User: The target is a tetracyclin repressor-like C-terminal domain-containing protein from Aeromicrobium: MIDTAWDRLLDMIDHYADNPDRPVTVELEHTLAGLCVEAAREGSIDRELHMLATARWLSGLVAAHRVIRAMHPEVSPDDDLAVLRVIVTRWLHPARPGR

The starting minibinder is: SEEEEMEKVWDILMELVDKADEMDDDELIDLFKERADSIMSEFAEEVLVVMFGLFLGAVLKARAKGGKIDKKKLEKYMEKEFKKVIKEEEKIFN

Co-folded model of the target and the binder:
């Protein structure tokens, strides 16, 4: 069920990662930044992050994922997407000192 | 210079390789996040992000097999991929 801004953010990242014909544009960055702001209000994202800069990083991660897929098509798409999700989740969640 | 930035990229990747047997995925991502702020070149940033994805994927695969991280093997893998990624990313700037 897609009820939270966090869920919508992950769904959008998954969609753009799975659909290389969809351009990674400034419009995506702005949409991601808006979702990051909403998710921070929900407590899902570290409130100390600069949301526009973070959105640029998220767009970069999607673009990097597409490069990796092109370089290594023999690797399972699900495996690569799992790595992308790990990076995004750990990047955005509130810091946990000492882990 | 871009050459200096690529040296920084390689240094970051080698620090990650060195820590791969003592840090979990949370710690590795935190270290990457911290070090990535030092990269100023757009090209170097793109290479670094791709290389981190390849690095973490390799680490997660090795852990799923229950084996200890072989740092020499991981370094060789990263070096091979680094050369390929640089060539692929040069299309963006040329």

Where do they meet?

Advisor: Binder helices 2, 3 and 4 cover a largely hydrophobic, helical surface that includes target W57, L61, A64, V67, I68, M71, I87 and W91, along with the polar H72 and R90. Every structure and binding outcome here is computed, not measured. Each candidate is compared with its parent, the best design so far.

User: Binder E46, in helix 3, has no steady target contact. How would binding shift with E46L?

Advisor: It would probably strengthen. L46 packs against target A63 and A64, and binder E88 gains contact with target V67. Leucine likely covers these small nonpolar residues better than a charged glutamate. This becomes the parent.

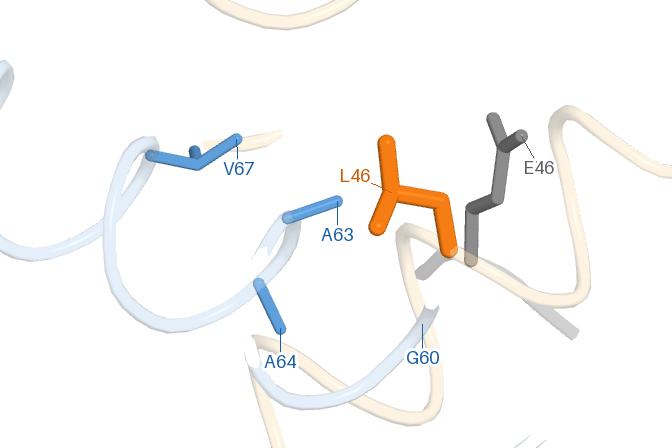
E46L beside target G60, A63, A64 and V67, with the old side chain gray, the new one orange and the target blue. In every panel, a dashed line is a polar contact in that particular model; the discussion ignores those that don't recur across predictions.

User: In binder helix 2, D26 forms salt bridges with target R90 and R96, while K33 lies against target W91 and hydrogen-bonds to its backbone. State how D26I with K33V alters the interaction.

Advisor: The predicted interaction is greatly diminished, with no reliable placement of the binder. Neither new side chain can make those polar bonds, though their effects cannot be separated here.

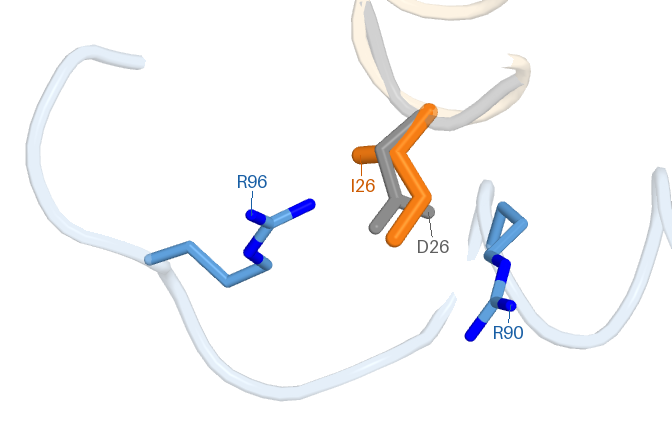
D26I, overlaid on the earlier design's pose, with target R90 and R96.

User: Binder D30, also in helix 2, makes no lasting contact. What does D30E do to affinity?

Advisor: It lowers predicted affinity sharply. E30 only grazes target R90, which does not explain such a loss.

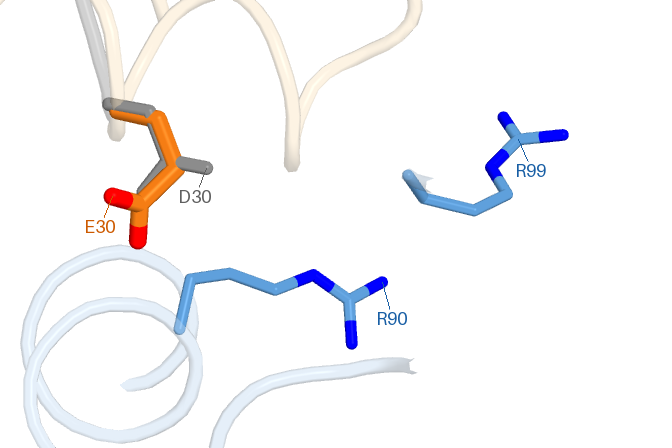
D30E with target R90 and R99.

User: Is K33L alone, at the binder lysine that holds target W91, an improvement?

Advisor: No, it is predicted to be a large step backward, leaving the binding arrangement uncertain. Both leucine and valine lack lysine's amine, so its bond to the target backbone probably matters.

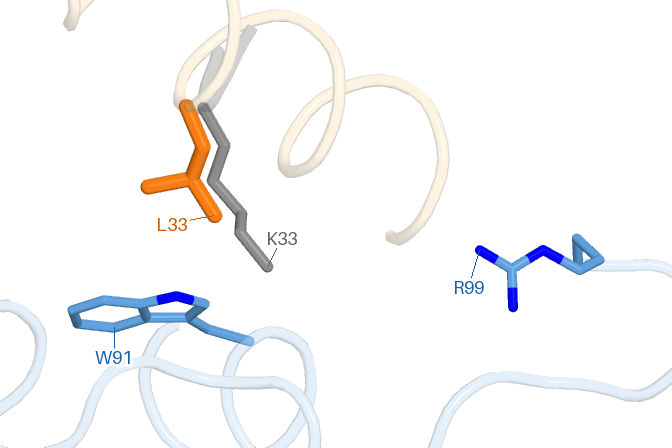
K33L with target W91 and R99.

User: Binder G53, in helix 3, brushes target I68, V83 and I87, and K84, in helix 4, rests on target M71. Is G53L with K84Y going to bind worse?

Advisor: Yes, far worse in the prediction, and no dependable pose emerges. Leucine may crowd the tight space over the glycine, but the tyrosine could also be responsible.

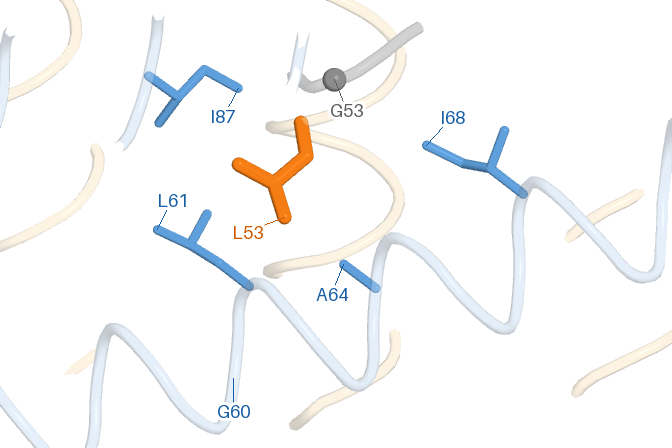
G53L, superimposed on the earlier design's pose, among target G60, L61, A64, I68 and I87.

User: Binder L60, in helix 3, lightly touches target V83. How would binding shift with L60R?

Advisor: It would likely weaken greatly, and the binder has no convincing placement. A charge may be unwelcome beside this nonpolar patch, or may disturb the binder's own packing.

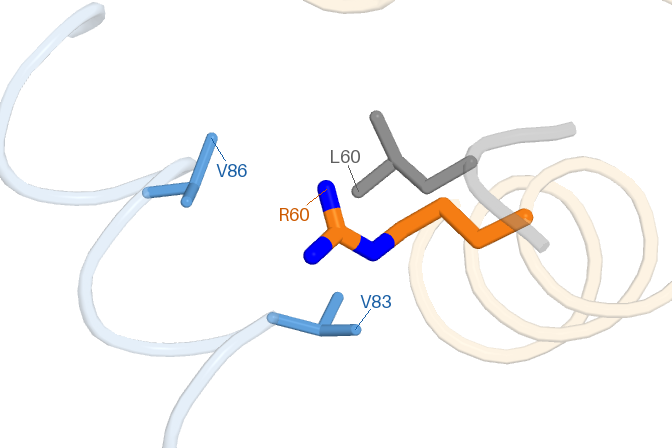
L60R with target V83 and V86.

User: Binder V49, in helix 3, sits against target W57, L61 and A64. State how V49L alters the interaction.

Advisor: The modelled interaction is greatly enhanced. L49 keeps W57 and L61 and trades A64 for G60. Its longer side chain plausibly fills the space that the target glycine leaves open. Binder E89 replaces E88 against target V67, and binder contacts from V50 to target I68 and E88 to target M71 drop out. This is the new parent.

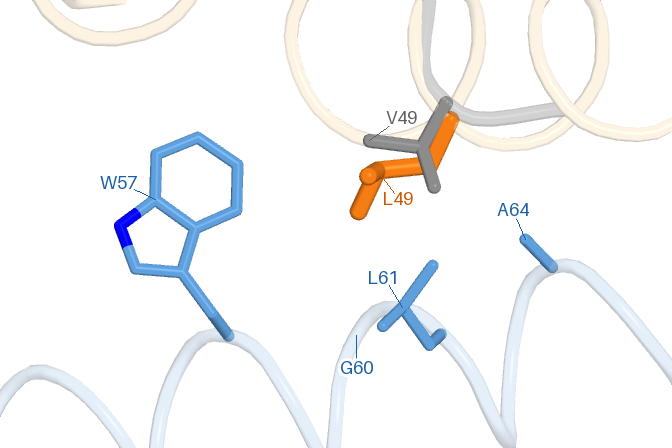
V49L among target W57, G60, L61 and A64.

User: Binder I29, in helix 2, contacts target V86 and R90. E45, in helix 3, lies on target W57 and pairs with R56. What does I29V with E45G do to affinity?

Advisor: Nothing meaningful; predicted affinity holds steady. V29 touches R90 and W91, while G45 has no steady contact. New salt bridges, from binder D25 to target R90 and binder D30 to target R99, may offset the loss. The parent stays.

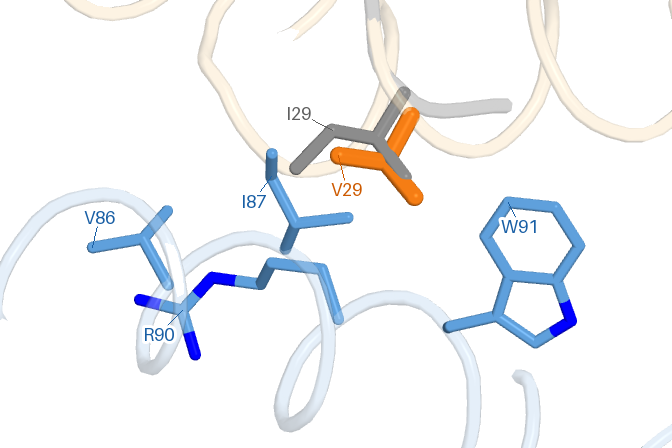
I29V with target V86, I87, R90 and W91.

User: Binder D30 still has no steady partner in the parent. Is D30I an improvement?

Advisor: No, the two are predicted to be roughly equal, so the parent stands. I30 finds no partner either, suggesting that a charge here is not essential.

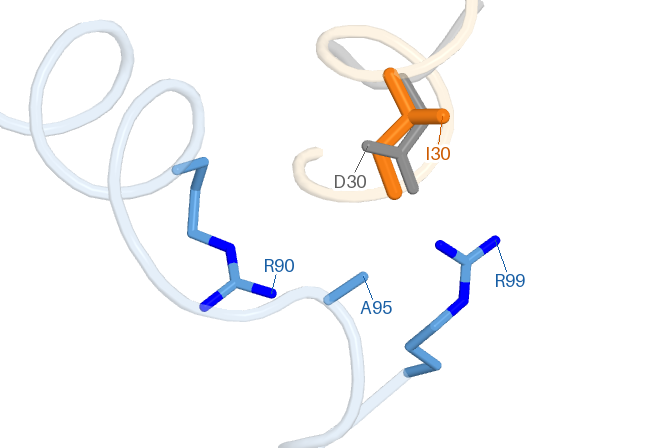
D30I with target R90, A95 and R99.

User: Binder F52, in helix 3, packs against target I87. Is F52E going to bind worse?

Advisor: Yes, it is expected to bind far worse, and its pose cannot be trusted. Glutamate probably puts a charge where a snug nonpolar ring belongs.

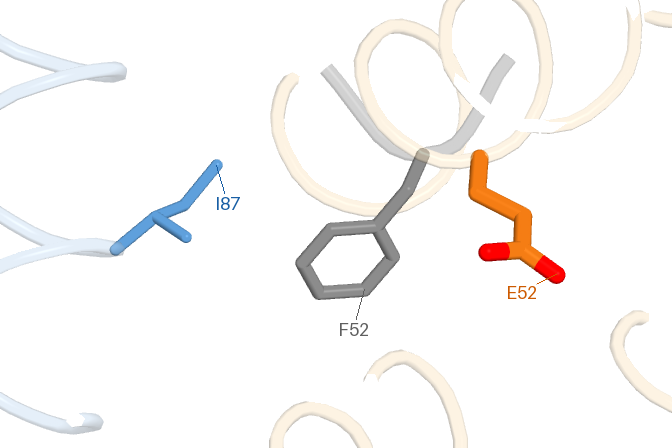
F52E with target I87.

User: Binder E89, in helix 4, touches target V67. How would binding shift with E89L plus D30S, at that unpartnered aspartate?

Advisor: It would likely weaken a great deal. L89 still touches V67, S30 stays unengaged, and binder E88 regains target M71. These contacts do not account for the drop, and neither change can be singled out.

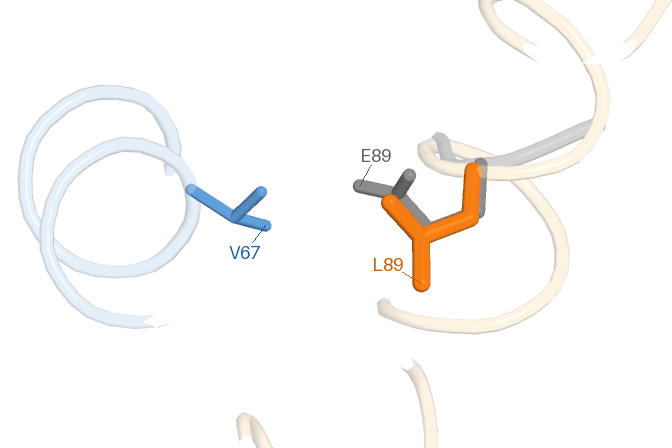
E89L with target V67.

User: State how D30E alters the interaction now that the parent carries L49, with D30 still making no steady contact.

Advisor: The computed interaction is diminished, though less severely than before. E30 again just skims target R90. Since isoleucine is tolerated, size alone seems an unlikely cause.

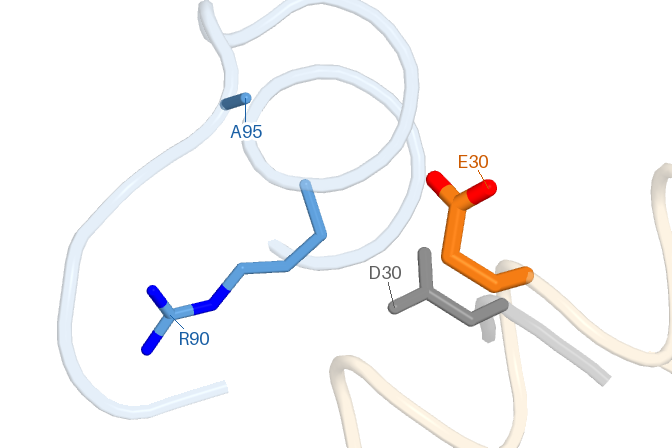
D30E with target R90 and A95.

User: Binder E45 has its salt bridge to target R56 and its contact with W57, while V59, also in helix 3, has no steady target contact. What does E45R with V59L do to affinity?

Advisor: It raises predicted affinity. R45 still lies on W57 but brings a like charge near R56, L59 stays off the target, and binder D26 loses its salt bridge to target R90. The contacts leave the gain unexplained. Arginine can stack on tryptophan, and leucine may stabilize the helix, but neither is tested alone. Both enter the parent.

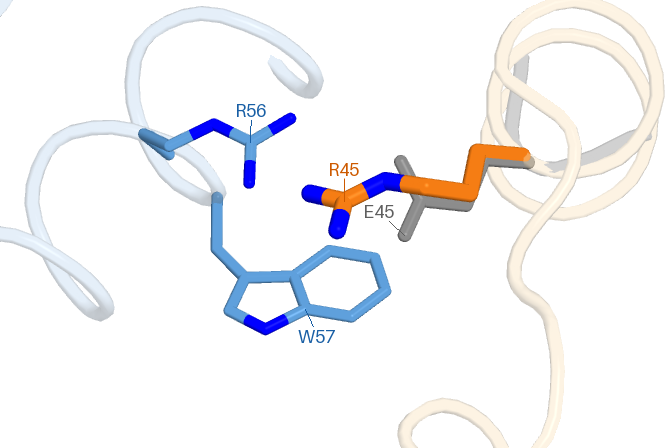
E45R with target R56 and W57.

User: Binder L56, in helix 3, contacts target V83 and I87. Is L56M an improvement?

Advisor: No, it is roughly equal in the prediction and is not kept. M56 retains only I87, while binder L60 picks up target V86 amid other small shifts. A flexible side chain of similar size and hydrophobicity seems to serve as well.

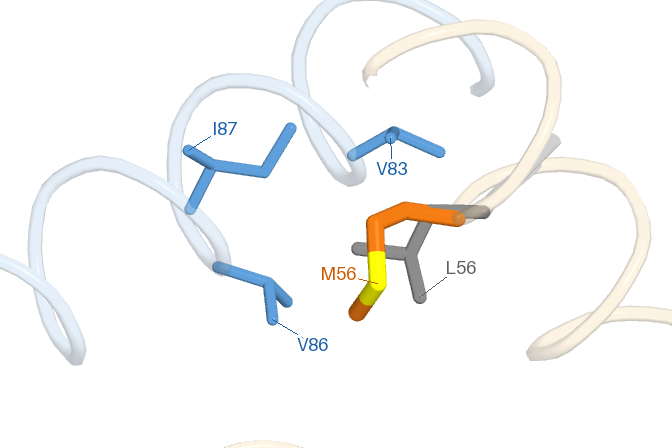
L56M with target V83, V86 and I87.

User: In binder helix 4, E81 hydrogen-bonds to target H72 and K84 leans on M71. Is E81L with K84Y going to bind worse?

Advisor: Yes, much worse by prediction. Y84 keeps M71, but L81 only brushes M71 and H72. Losing the hydrogen bond may be costly, although K84Y appears in another poor pair and remains a suspect.

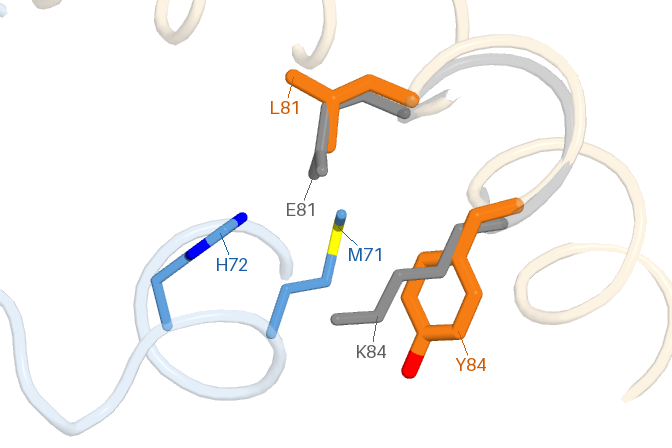
K84Y and E81L with target M71 and H72.

User: Back at binder F52, which rests on target I87, how would binding shift with F52W?

Advisor: It would probably weaken greatly. W52 still meets I87, but binder D26 and D30 lose their contacts with target R90, and I29 leaves target V86. The larger ring may displace helix 2. Together with F52E, this suggests that both size and hydrophobicity matter here.

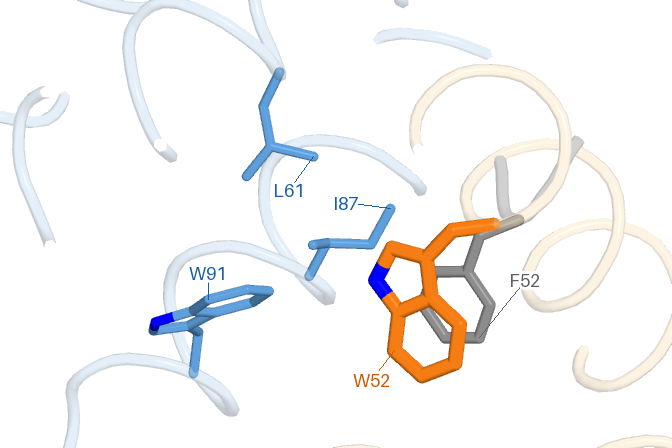
F52W with target L61, I87 and W91.

User: Binder L16, in helix 1, has no steady target contact. State how L16V alters the interaction.

Advisor: It leaves the predicted interaction essentially unaltered and is not adopted. V16 is also away from the target, which likely explains the tolerance.

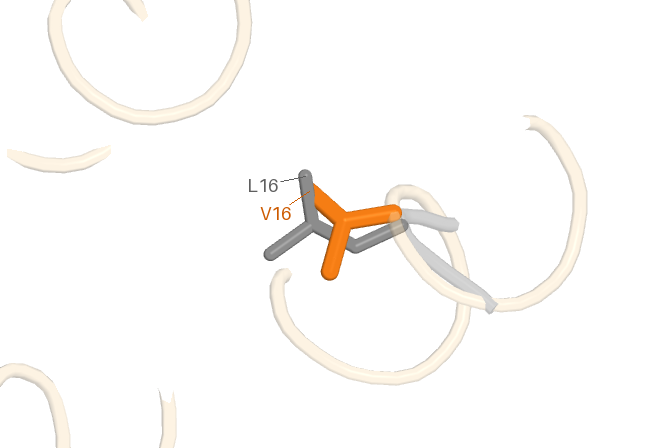
L16V, with no target residue near enough to draw.

User: Which design is best overall?

Advisor: The one carrying E45R, E46L, V49L and V59L. It is predicted to bind far better than the start, with a confidently modelled interface. Its sequence is: SEEEEMEKVWDILMELVDKADEMDDDELIDLFKERADSIMSEFARLVLLVMFGLFLGALLKARAKGGKIDKKKLEKYMEKEFKKVIKEEEKIFN

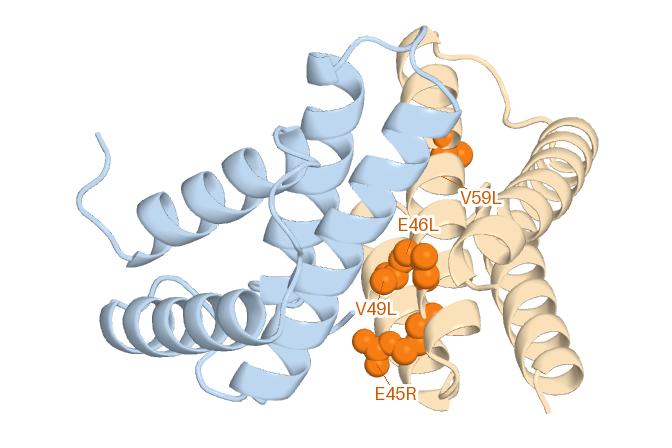
The final complex, with the target pale blue, the binder pale orange and side chains that differ from the start as orange spheres.

User: What does this target want from a binder?

Advisor: The predictions favor a closely fitted hydrophobic helix 3. Binder L46 covers target A63 and A64, L49 fits against W57, G60 and L61, and F52 meets I87, supported by leucine or methionine at binder position 56. Binder V50 and L54 also pack on this surface but are never varied.

Around that core, the predictions favor keeping binder K33 for its bond to the backbone of target W91. On weaker evidence from paired changes, they also favor binder D26 near target R90, E81 at H72, K84 at M71 and a small residue at binder position 53. The salt bridge to target R56 appears dispensable.

They disfavor glutamate or tryptophan at binder position 52, arginine at 60, glutamate at 30, and replacing the polar contacts at the rim with nonpolar side chains.